The target is the bacterial glycosidase lys177: MSITEQQLQSIMPNARRQAGVFVSALNTAMKHYQIVGPKRAAAFLAQIGHESGQLRYVREIWGPTAVQRGYEGRADLGNTVPGDGRKYCGRGLVQITGRANYAKCGEALGLDLISHPELLELPQHAAMSAAWFWKQKGLNDLADRDEFNTITRRVNGGLNGLADRLALWKKAREVLA

The starting antibody Fv, numbered sequentially along each chain, is: VH: QVQLQESGPGLVKPSETLSLTCTVSGFSISNRGWHWVRQAPGKGLEWLGVIDDLGSSKYNTPFTSRLTISVDTSKNQFSLKLSSVTAADTAVYYCARQNDGYLDHWGQGTLVTVSS VL: EIVLTQSPDFQSVTPKEKVTITCRASQSVEKYLHWYQQKPDQSPKLLIKHASTLLSGIPSRFSGSGSGTDFTLTINSLEAEDAATYYCQQDLNNKKTFGQGTKLEIK

The predicted pose of the binder on its target:
Amino acid sequence: MSITEQQLQSIMPNARRQAGVFVSALNTAMKHYQIVGPKRAAAFLAQIGHESGQLRYVREIWGPTAVQRGYEGRADLGNTVPGDGRKYCGRGLVQITGRANYAKCGEALGLDLISHPELLELPQHAAMSAAWFWKQKGLNDLADRDEFNTITRRVNGGLNGLADRLALWKKAREVLA
Amino acid sequence: QVQLQESGPGLVKPSETLSLTCTVSGFSISNRGWHWVRQAPGKGLEWLGVIDDLGSSKYNTPFTSRLTISVDTSKNQFSLKLSSVTAADTAVYYCARQNDGYLDHWGQGTLVTVSS
Amino acid sequence: EIVLTQSPDFQSVTPKEKVTITCRASQSVEKYLHWYQQKPDQSPKLLIKHASTLLSGIPSRFSGSGSGTDFTLTINSLEAEDAATYYCQQDLNNKKTFGQGTKLEIK
Repeated sequence: MSITEQQLQSIMPNARRQAGVFVSALNTAMKHYQIVGPKRAAAFLAQIGHESGQLRYVREIWGPTAVQRGYEGRADLGNTVPGDGRKYCGRGLVQITGRANYAKCGEALGLDLISHPELLELPQHAAMSAAWFWKQKGLNDLADRDEFNTITRRVNGGLNGLADRLALWKKAREVLA
Repeated sequence: QVQLQESGPGLVKPSETLSLTCTVSGFSISNRGWHWVRQAPGKGLEWLGVIDDLGSSKYNTPFTSRLTISVDTSKNQFSLKLSSVTAADTAVYYCARQNDGYLDHWGQGTLVTVSS
Repeated sequence: EIVLTQSPDFQSVTPKEKVTITCRASQSVEKYLHWYQQKPDQSPKLLIKHASTLLSGIPSRFSGSGSGTDFTLTINSLEAEDAATYYCQQDLNNKKTFGQGTKLEIK
């Protein structure tokens, strides 16, 4: 299904002008990764809405935080080259993080994200990488069964921000019904 | 050693834009988050937002429509603009440097009064 | 949004007494909570980072504890110079939230 800018803005009122920036990219990404029908789209949009501050943030702000300082040298992220922690910080609508994940995402999207990690900040790539991540985590099947808390654990590693995600999900289901 | 100094007009008329600059000395603005925090008279600290040296910013939710934070790495400065101000925006405005999530250096603060 | 609630709002204390200030977070902030002191007409000053790590140069009478949602700042044997307002601050996801503050006055 295709969503309209007005539907997207109703789901994510804080997106403002960003709804217009992302609506085409999101429709393309959702179609490409079979995020089709109101259940899948509502759950997907709720999760990216929370993760991106309703489409306002496509790269984590470097502080650093203590967690961000810990990105450096992490083997599970593939951050083995000095400077990798900052270079491969979270980007896109779902915060792809780490050299290894940037390489996998780049292969899937046909982009050299190792050399050009900033490409994930462009709307088309921010949306496509989020839909790719969604597919890689098997979240369409969970969305079909309304297993939103399980989806949240898969996206976030826990239930952080669940109240906000549930509010977005409720609104997305109403708008896309 | 690291010093932050706020500068800008101390008086702003209602409905106009409040504009402040923080000048950083003794440390490069690169590779850090830079924050604005304000304090209304007799009130507590209110976080406004952050910008990093690559220009990516995040704002406290009530201010997302009125607040712009920008950075000029060539001048080692970052700035705040708050549009459509009212008397409720009267406060001391602080700039601050982030380190490991906490704010380890603060400017002296500058009082901005919103009055006709 | 994470809300930090401090208690008490205000306390009048006698020098050399032990003072305990609490900060409760509306959801877990793990150990990413920091304490600041603000004396009248001054900028805030960082005292304690990551719940319990005392900054260099801060007197040892200050200590912090807690994790998750419940945090405590303790001042053992309060001194007159400790009269100030104390704030907790969380730093999850580069969004900063401050508690409403706790003002300590010396009798």

All structures here are computer models, and every binding effect is predicted from them rather than measured.

Q: The first round makes heavy-chain Tyr59Phe and Gly101Glu. Tyr59 grazes target Tyr57, while Gly101 shares a backbone hydrogen bond with target Pro64. Does the variant bind more tightly than the starting design?

A: Yes, it is predicted to bind much more tightly, and it becomes the parent sequence. Phe59 makes no stable contact, while Glu101 rests against target Thr65 and Ala66 and hydrogen-bonds to the Ala66 backbone. A carboxylate may suit the exposed backbone amides where this target helix begins, though this round cannot separate the two mutations.

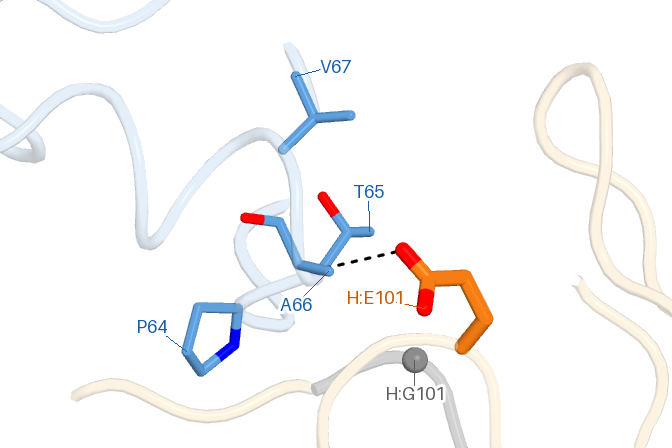
Heavy-chain Gly101Glu, with the old residue in gray, the new in orange, and target Pro64 to Val67 in blue. These views use one predicted model apiece and draw its polar contacts as dashes; a bond that most other predictions lack is treated as absent in the text.

Q: Heavy-chain Gly33 forms backbone hydrogen bonds with target Trp62 and Gly63. Is it correct to say that Gly33Ala outperforms the parent sequence?

A: Correct; it is predicted to bind better and is carried forward. Ala33 keeps both bonds and adds packing against target Gly63. Its methyl group probably fills a small gap without pushing the backbones apart.

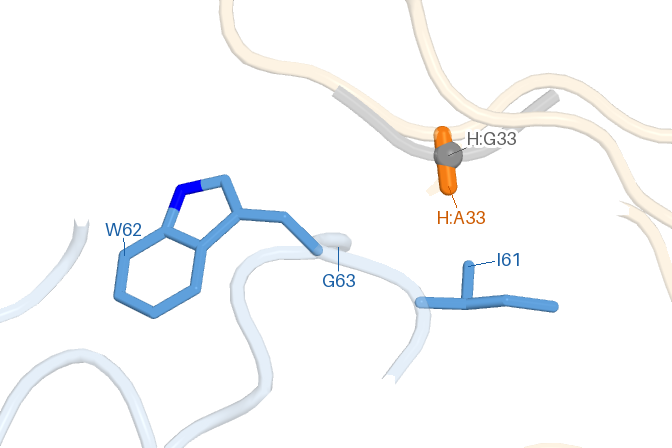
Heavy-chain Gly33Ala beside target Ile61, Trp62 and Gly63.

Q: Heavy-chain Ser56Tyr comes with light-chain Gln27His and Lys96Trp. Ser56 hydrogen-bonds to target Arg59, and neither light-chain residue has a lasting contact. Would this variant be preferred over the parent sequence?

A: No, the parent is predicted to bind better. Tyr56 lies against target Arg59 and Ile61, while the new light-chain residues still find no partner. Heavy-chain Asn31 and Leu54 lose packing, and heavy-chain Ala33 loses its bond to target Trp62. No single mutation can be blamed from this result.

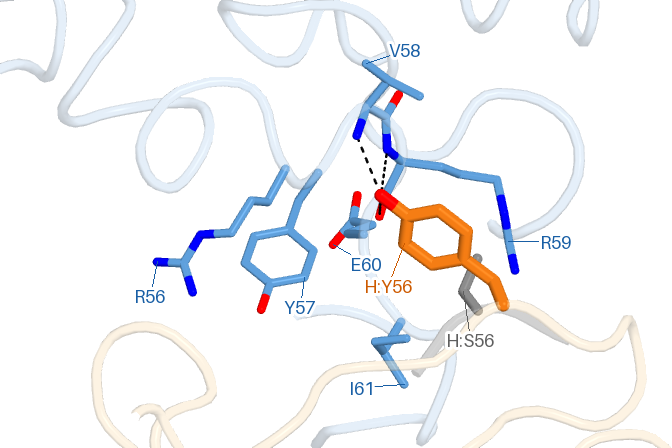
Heavy-chain Ser56Tyr along the target stretch from Arg56 to Ile61.

Q: Heavy-chain Asp100 forms a salt bridge with target Arg69, touches Ala66 and bonds backbone to backbone with Pro64. How does Asp100Met change binding?

A: It erodes predicted binding and is dropped. Met100 keeps the backbone bond and touches target Ala66 and Arg69, but cannot pair with the arginine's charge. Heavy-chain Ala33 also loses some contact. Hydrophobic packing seems a poor substitute for this salt bridge.

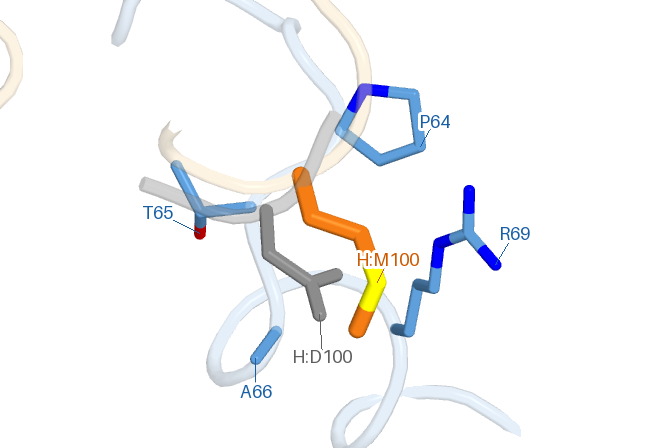
Heavy-chain Asp100Met with target Pro64, Thr65, Ala66 and Arg69.

Q: Heavy-chain Ser56 hydrogen-bonds to target Arg59, and heavy-chain Glu101 to the backbone of target Ala66. Is Ser56Tyr with Glu101Gly expected to enhance or reduce affinity?

A: It is expected to reduce it sharply, so the parent stays. Tyr56 leans on target Arg59, while Gly101 has no persistent contact. Losing the glutamate's bond to the helix is a plausible cause, although the tyrosine may contribute.

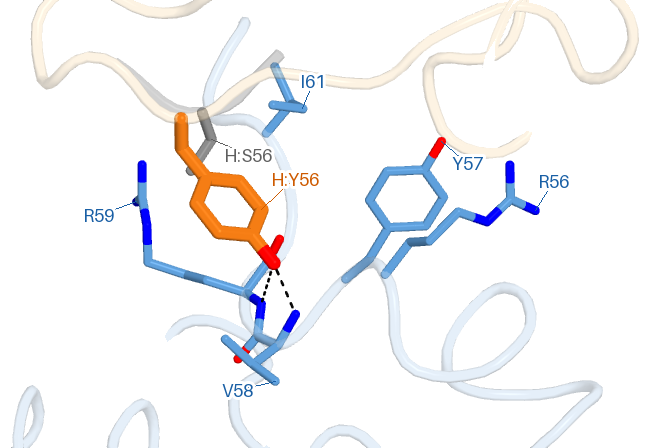
Heavy-chain Ser56Tyr near target Tyr57, Val58, Arg59 and Ile61.

Q: This round combines heavy-chain Asn31Asp, Ser56Phe and Glu101Asp. The old residues hydrogen-bond to target Arg86, Arg59 and the Ala66 backbone, respectively, and the asparagine also packs against its partner. Does the variant bind more tightly than the parent sequence?

A: No; predicted binding is far weaker. The model cannot place this antibody reliably, so no contacts explain the loss. Asp101 might be too short to reach the helix, but any of the three mutations could be responsible.

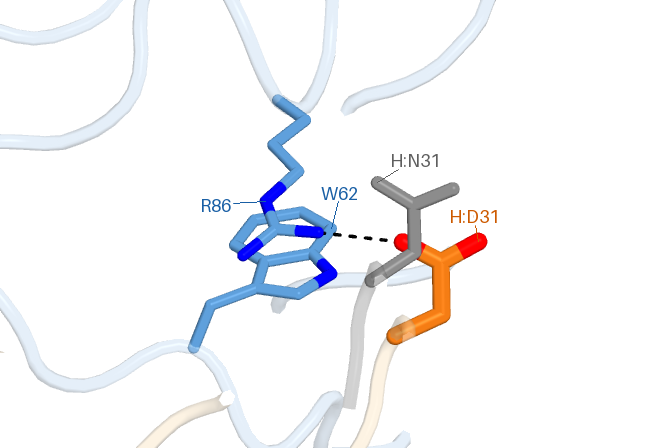
Heavy-chain Asn31Asp with target Trp62 and Arg86.

Q: Heavy-chain Lys58 lies across target Tyr57 and Ile61, and heavy-chain Glu101 bonds to the backbone of target Ala66. Is it correct to say that Lys58Leu with Glu101Phe outperforms the parent sequence?

A: Incorrect; it is predicted to underperform by a wide margin. Leu58 only brushes target Ile61, and Phe101 touches target Thr65 without bonding to the helix. The salt bridge from heavy-chain Asp100 to target Arg69 also disappears. Both the lysine's reach and the glutamate's polarity may be missed.

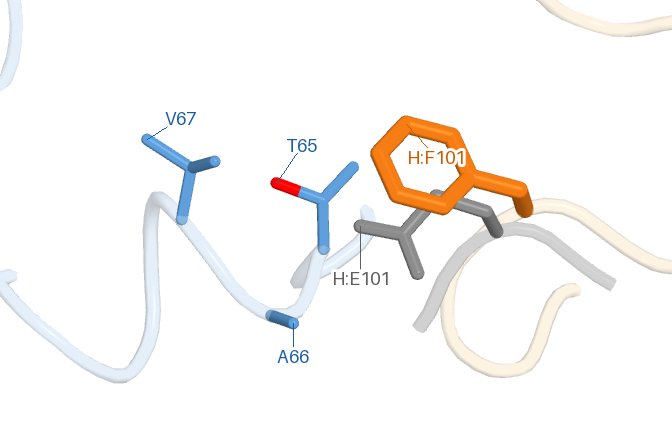
Heavy-chain Glu101Phe beside target Thr65, Ala66 and Val67.

Q: Heavy-chain Phe59 has no stable target contact, and Phe59Tyr restores the starting residue. Would this variant be preferred over the parent sequence?

A: No; neither is predicted to bind better, and Phe59 stays. Tyr59 does not engage the target either, and light-chain Asn94 loses its bond to the target Ile61 backbone at no evident cost. This points to heavy-chain Gly101Glu as the source of the first round's gain.

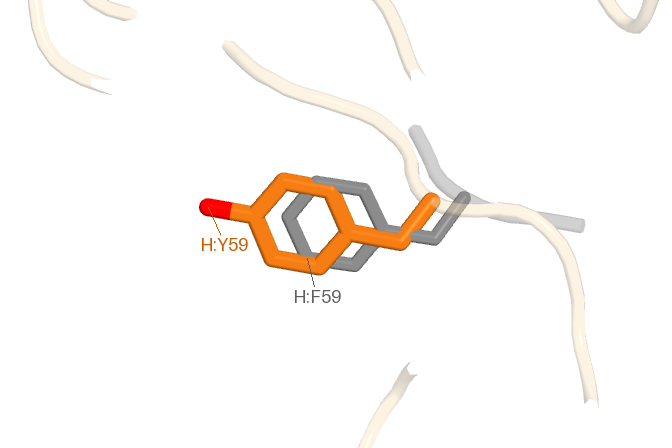
Heavy-chain Phe59Tyr, with no target residue near enough to draw.

Q: Heavy-chain Asp53 forms a salt bridge with target Arg86. What does Asp53Asn do to binding?

A: It severely erodes predicted binding. Asn53 hardly reaches target Arg86, and heavy-chain Asn31 loses its hold on the same arginine. Since asparagine is nearly the size of aspartate, the missing negative charge is the likely cause.

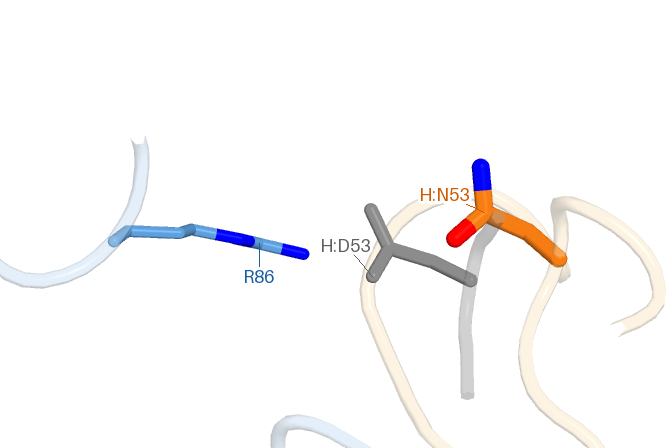
Heavy-chain Asp53Asn with target Arg86.

Q: Heavy-chain Asp52Tyr and Glu101Val come with light-chain Tyr32Trp. Asp52 pairs with target Arg59, touches Ile61 and bonds to the Trp62 backbone. Heavy-chain Glu101 bonds to target Ala66, while light-chain Tyr32 has no regular partner. Is the combination expected to enhance or reduce affinity?

A: It is expected to reduce it greatly. No dependable binding orientation emerges, leaving the new contacts unknown. Removing two hydrogen-bonding carboxylates while adding bulk could explain the loss, but the effects cannot be separated.

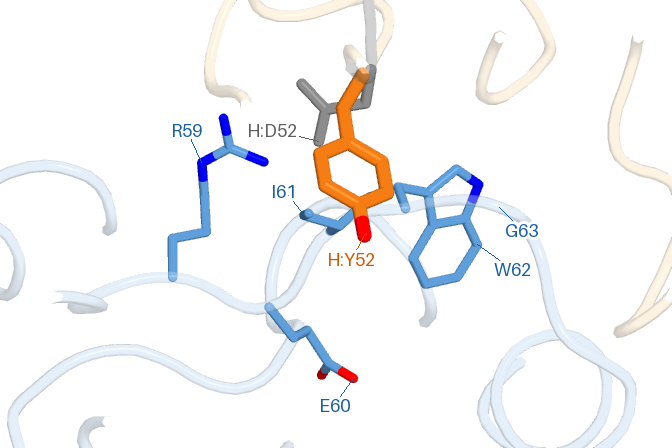
Heavy-chain Asp52Tyr, overlaid on the parent's pose, with target Arg59 to Gly63.

Q: Light-chain Lys96 makes no sustained contact with the target. Does Lys96Trp alone bind more tightly than the parent sequence?

A: No; predicted binding is weaker. Trp96 also stays off the target, yet heavy-chain Lys58 and light-chain Asn94 lose contacts with target Ile61. The large ring may act indirectly by shifting its neighbors.

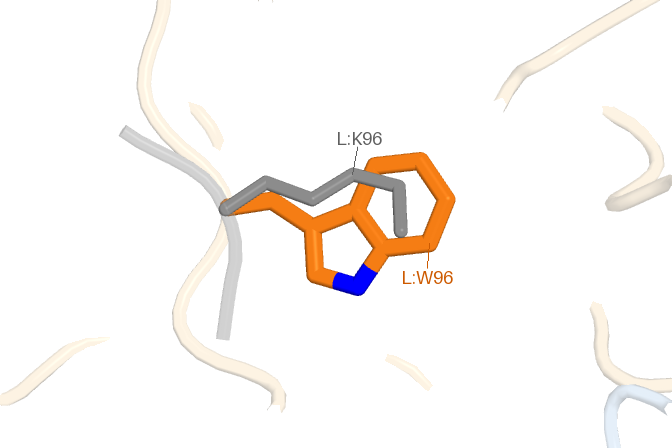
Light-chain Lys96Trp, with no target residue within drawing range.

Q: Heavy-chain Asp53Glu lengthens the side chain that pairs with target Arg86. Is it correct to say that this variant outperforms the parent sequence?

A: Incorrect; its predicted binding falls far short. Glu53 keeps the salt bridge, though heavy-chain Ala33 loses its backbone bond to target Trp62. The contacts hardly explain so large a drop. Together with heavy-chain Asp53Asn, it suggests that the position needs both aspartate's charge and its short reach.

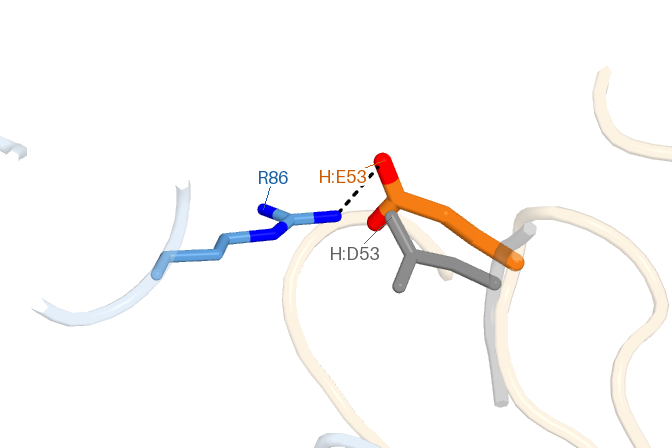
Heavy-chain Asp53Glu with target Arg86.

Q: Heavy-chain Ala33Ser and Asn99Glu come with light-chain Tyr32Met. Ala33 sits against the backbone of target Trp62 and Gly63, Asn99 of the heavy chain hydrogen-bonds to target Arg69, and light-chain Tyr32 lacks a lasting contact. Would the variant be preferred over the parent sequence?

A: No, the parent is predicted to bind better. Ser33 keeps the backbone bonds but loses the packing against target Gly63. Glu99 does not engage target Arg69 despite their opposite charges, and Met32 adds no contact. Either heavy-chain loss could matter, and an acid evidently does not guarantee a salt bridge.

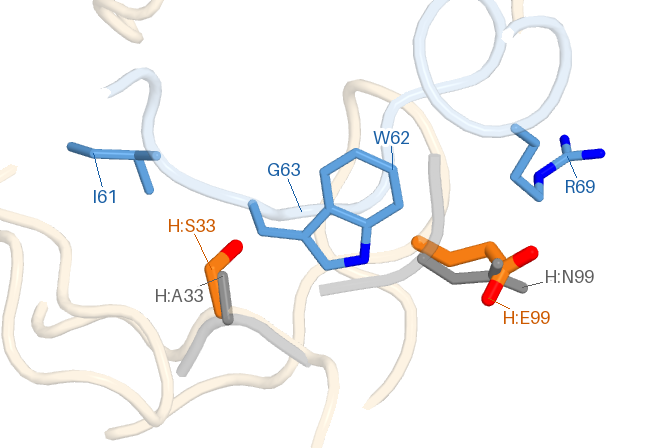
Heavy-chain Ala33Ser and Asn99Glu with target Ile61, Trp62, Gly63 and Arg69.

Q: Heavy-chain Ala33 and Gln98 both touch target Gly63, and the alanine also bonds to the backbone of that loop. How do Ala33Ile and Gln98Ser together change binding?

A: They erode predicted binding heavily, and the model settles on no trustworthy complex. A branched isoleucine may be too large where the backbones meet, although shortening the glutamine could also hurt.

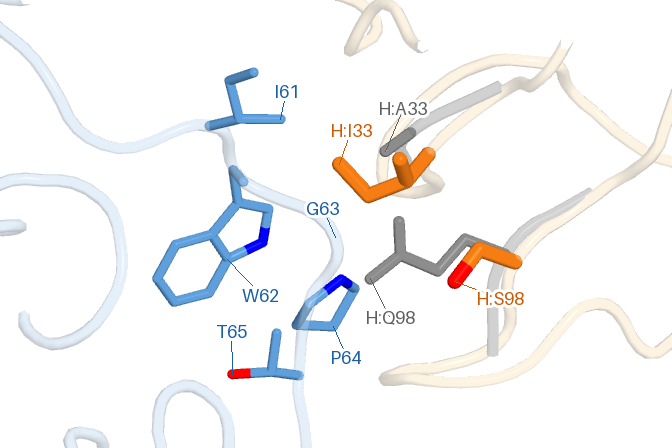
Heavy-chain Ala33Ile and Gln98Ser, overlaid on the parent's pose, with target Ile61 to Thr65.

Q: Heavy-chain Leu54Asp and Ser56Tyr come with light-chain Lys96Trp. Leu54 packs against target Arg59, Ser56 hydrogen-bonds to it, and Lys96 has no stable contact. Is this set expected to enhance or reduce affinity?

A: It is expected to enhance it, and all three mutations enter the parent sequence. Asp54 forms salt bridges with both target Arg59 and Arg86. Tyr56 lies against target Arg59 and Ile61 and hydrogen-bonds to the Val58 backbone.

The third round, which fared worse, shared Ser56Tyr and Lys96Trp but had light-chain Gln27His instead of Leu54Asp, and Lys96Trp alone was unfavorable. A carboxylate between two arginines is therefore the likeliest source of the gain, though no variant isolates it.

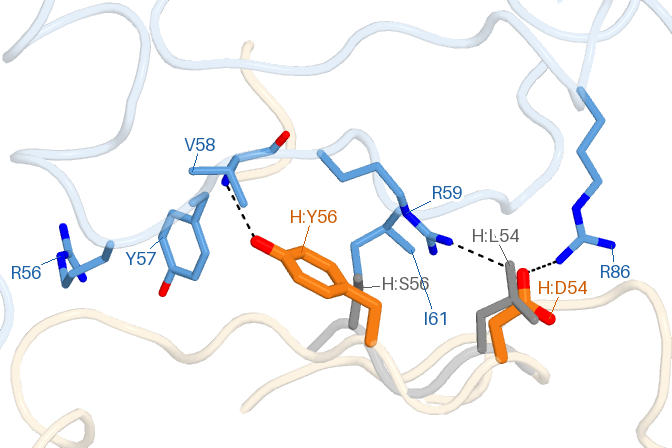
Heavy-chain Leu54Asp and Ser56Tyr with target Val58, Arg59, Ile61 and Arg86.

Q: Light-chain Asn93 only skims target His50 and Asn160. Does the Asn93Gln variant bind more tightly than the parent sequence?

A: No, predicted binding is essentially unchanged, and Asn93 stays. The longer Gln93 reaches target His50, and light-chain Asn94 now touches target Tyr57. These added contacts apparently contribute little.

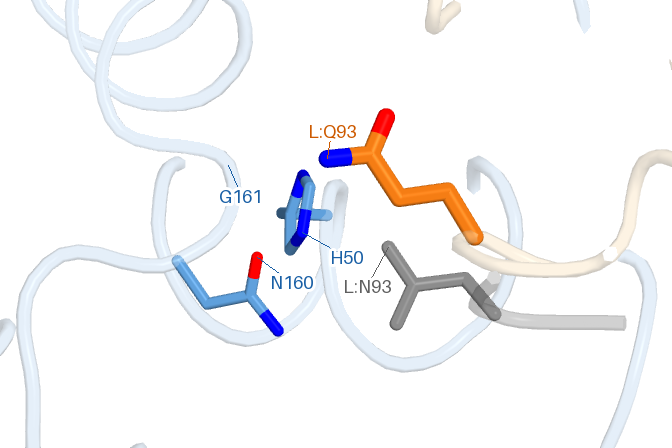
Light-chain Asn93Gln with target His50, Asn160 and Gly161.

Q: This round makes heavy-chain Asp52Phe, Tyr56Phe and Lys58Asn. The aspartate pairs with target Arg59 and bonds to the Trp62 backbone. The tyrosine bonds to target Val58 and covers Arg59 and Ile61, and the lysine touches target Tyr57 and Ile61. Is it correct to say that the variant outperforms the parent sequence?

A: Incorrect; it is predicted to bind far worse and cannot be placed with confidence. Losing the carboxylate, the hydroxyl or the long lysine could each contribute. Both variants with an aromatic ring at heavy-chain position 52 fare very poorly, though each carries other mutations.

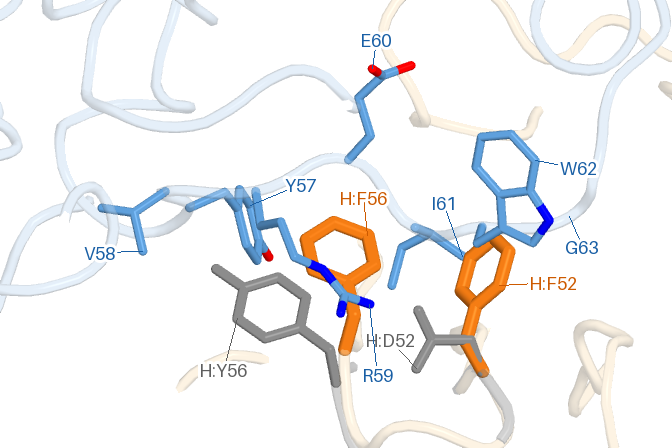
Heavy-chain Asp52Phe and Tyr56Phe, overlaid on the parent's pose, with target Tyr57 to Gly63.

The best design carries heavy-chain Gly33Ala, Leu54Asp, Ser56Tyr, Tyr59Phe and Gly101Glu, plus light-chain Lys96Trp. Its interface is modelled with confidence, and it is predicted to bind far better than the start. Its sequence is: VH: QVQLQESGPGLVKPSETLSLTCTVSGFSISNRAWHWVRQAPGKGLEWLGVIDDDGYSKFNTPFTSRLTISVDTSKNQFSLKLSSVTAADTAVYYCARQNDEYLDHWGQGTLVTVSS VL: EIVLTQSPDFQSVTPKEKVTITCRASQSVEKYLHWYQQKPDQSPKLLIKHASTLLSGIPSRFSGSGSGTDFTLTINSLEAEDAATYYCQQDLNNKWTFGQGTKLEIK

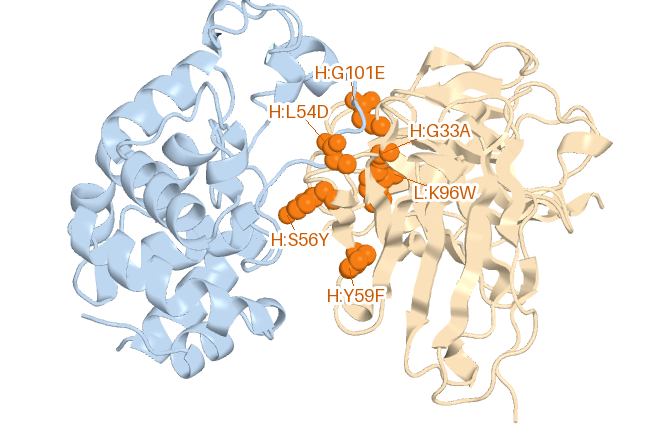
The whole final complex, with the target in pale blue, the antibody in pale orange and the side chains that differ from the start as orange spheres.

Against this target, the predictions favor well-placed heavy-chain acids. Aspartates at positions 52, 53 and 54 meet target Arg59 and Arg86, another at 100 meets target Arg69, and a glutamate at 101 reaches the backbone of target Ala66. They also favor a small alanine at heavy-chain 33, against target Gly63. Heavy-chain Tyr56 and Lys58 supply packing around target Ile61, although neither is tested alone.

The predictions argue against neutralizing or lengthening heavy-chain Asp53 and against making heavy-chain Asp100 hydrophobic. Combined mutations suggest, less firmly, keeping heavy-chain Glu101 and avoiding bulk at heavy-chain 33 and 52. No light-chain mutation shows a benefit of its own, and light-chain Trp96, though present in the best design, weakens predicted binding when introduced alone.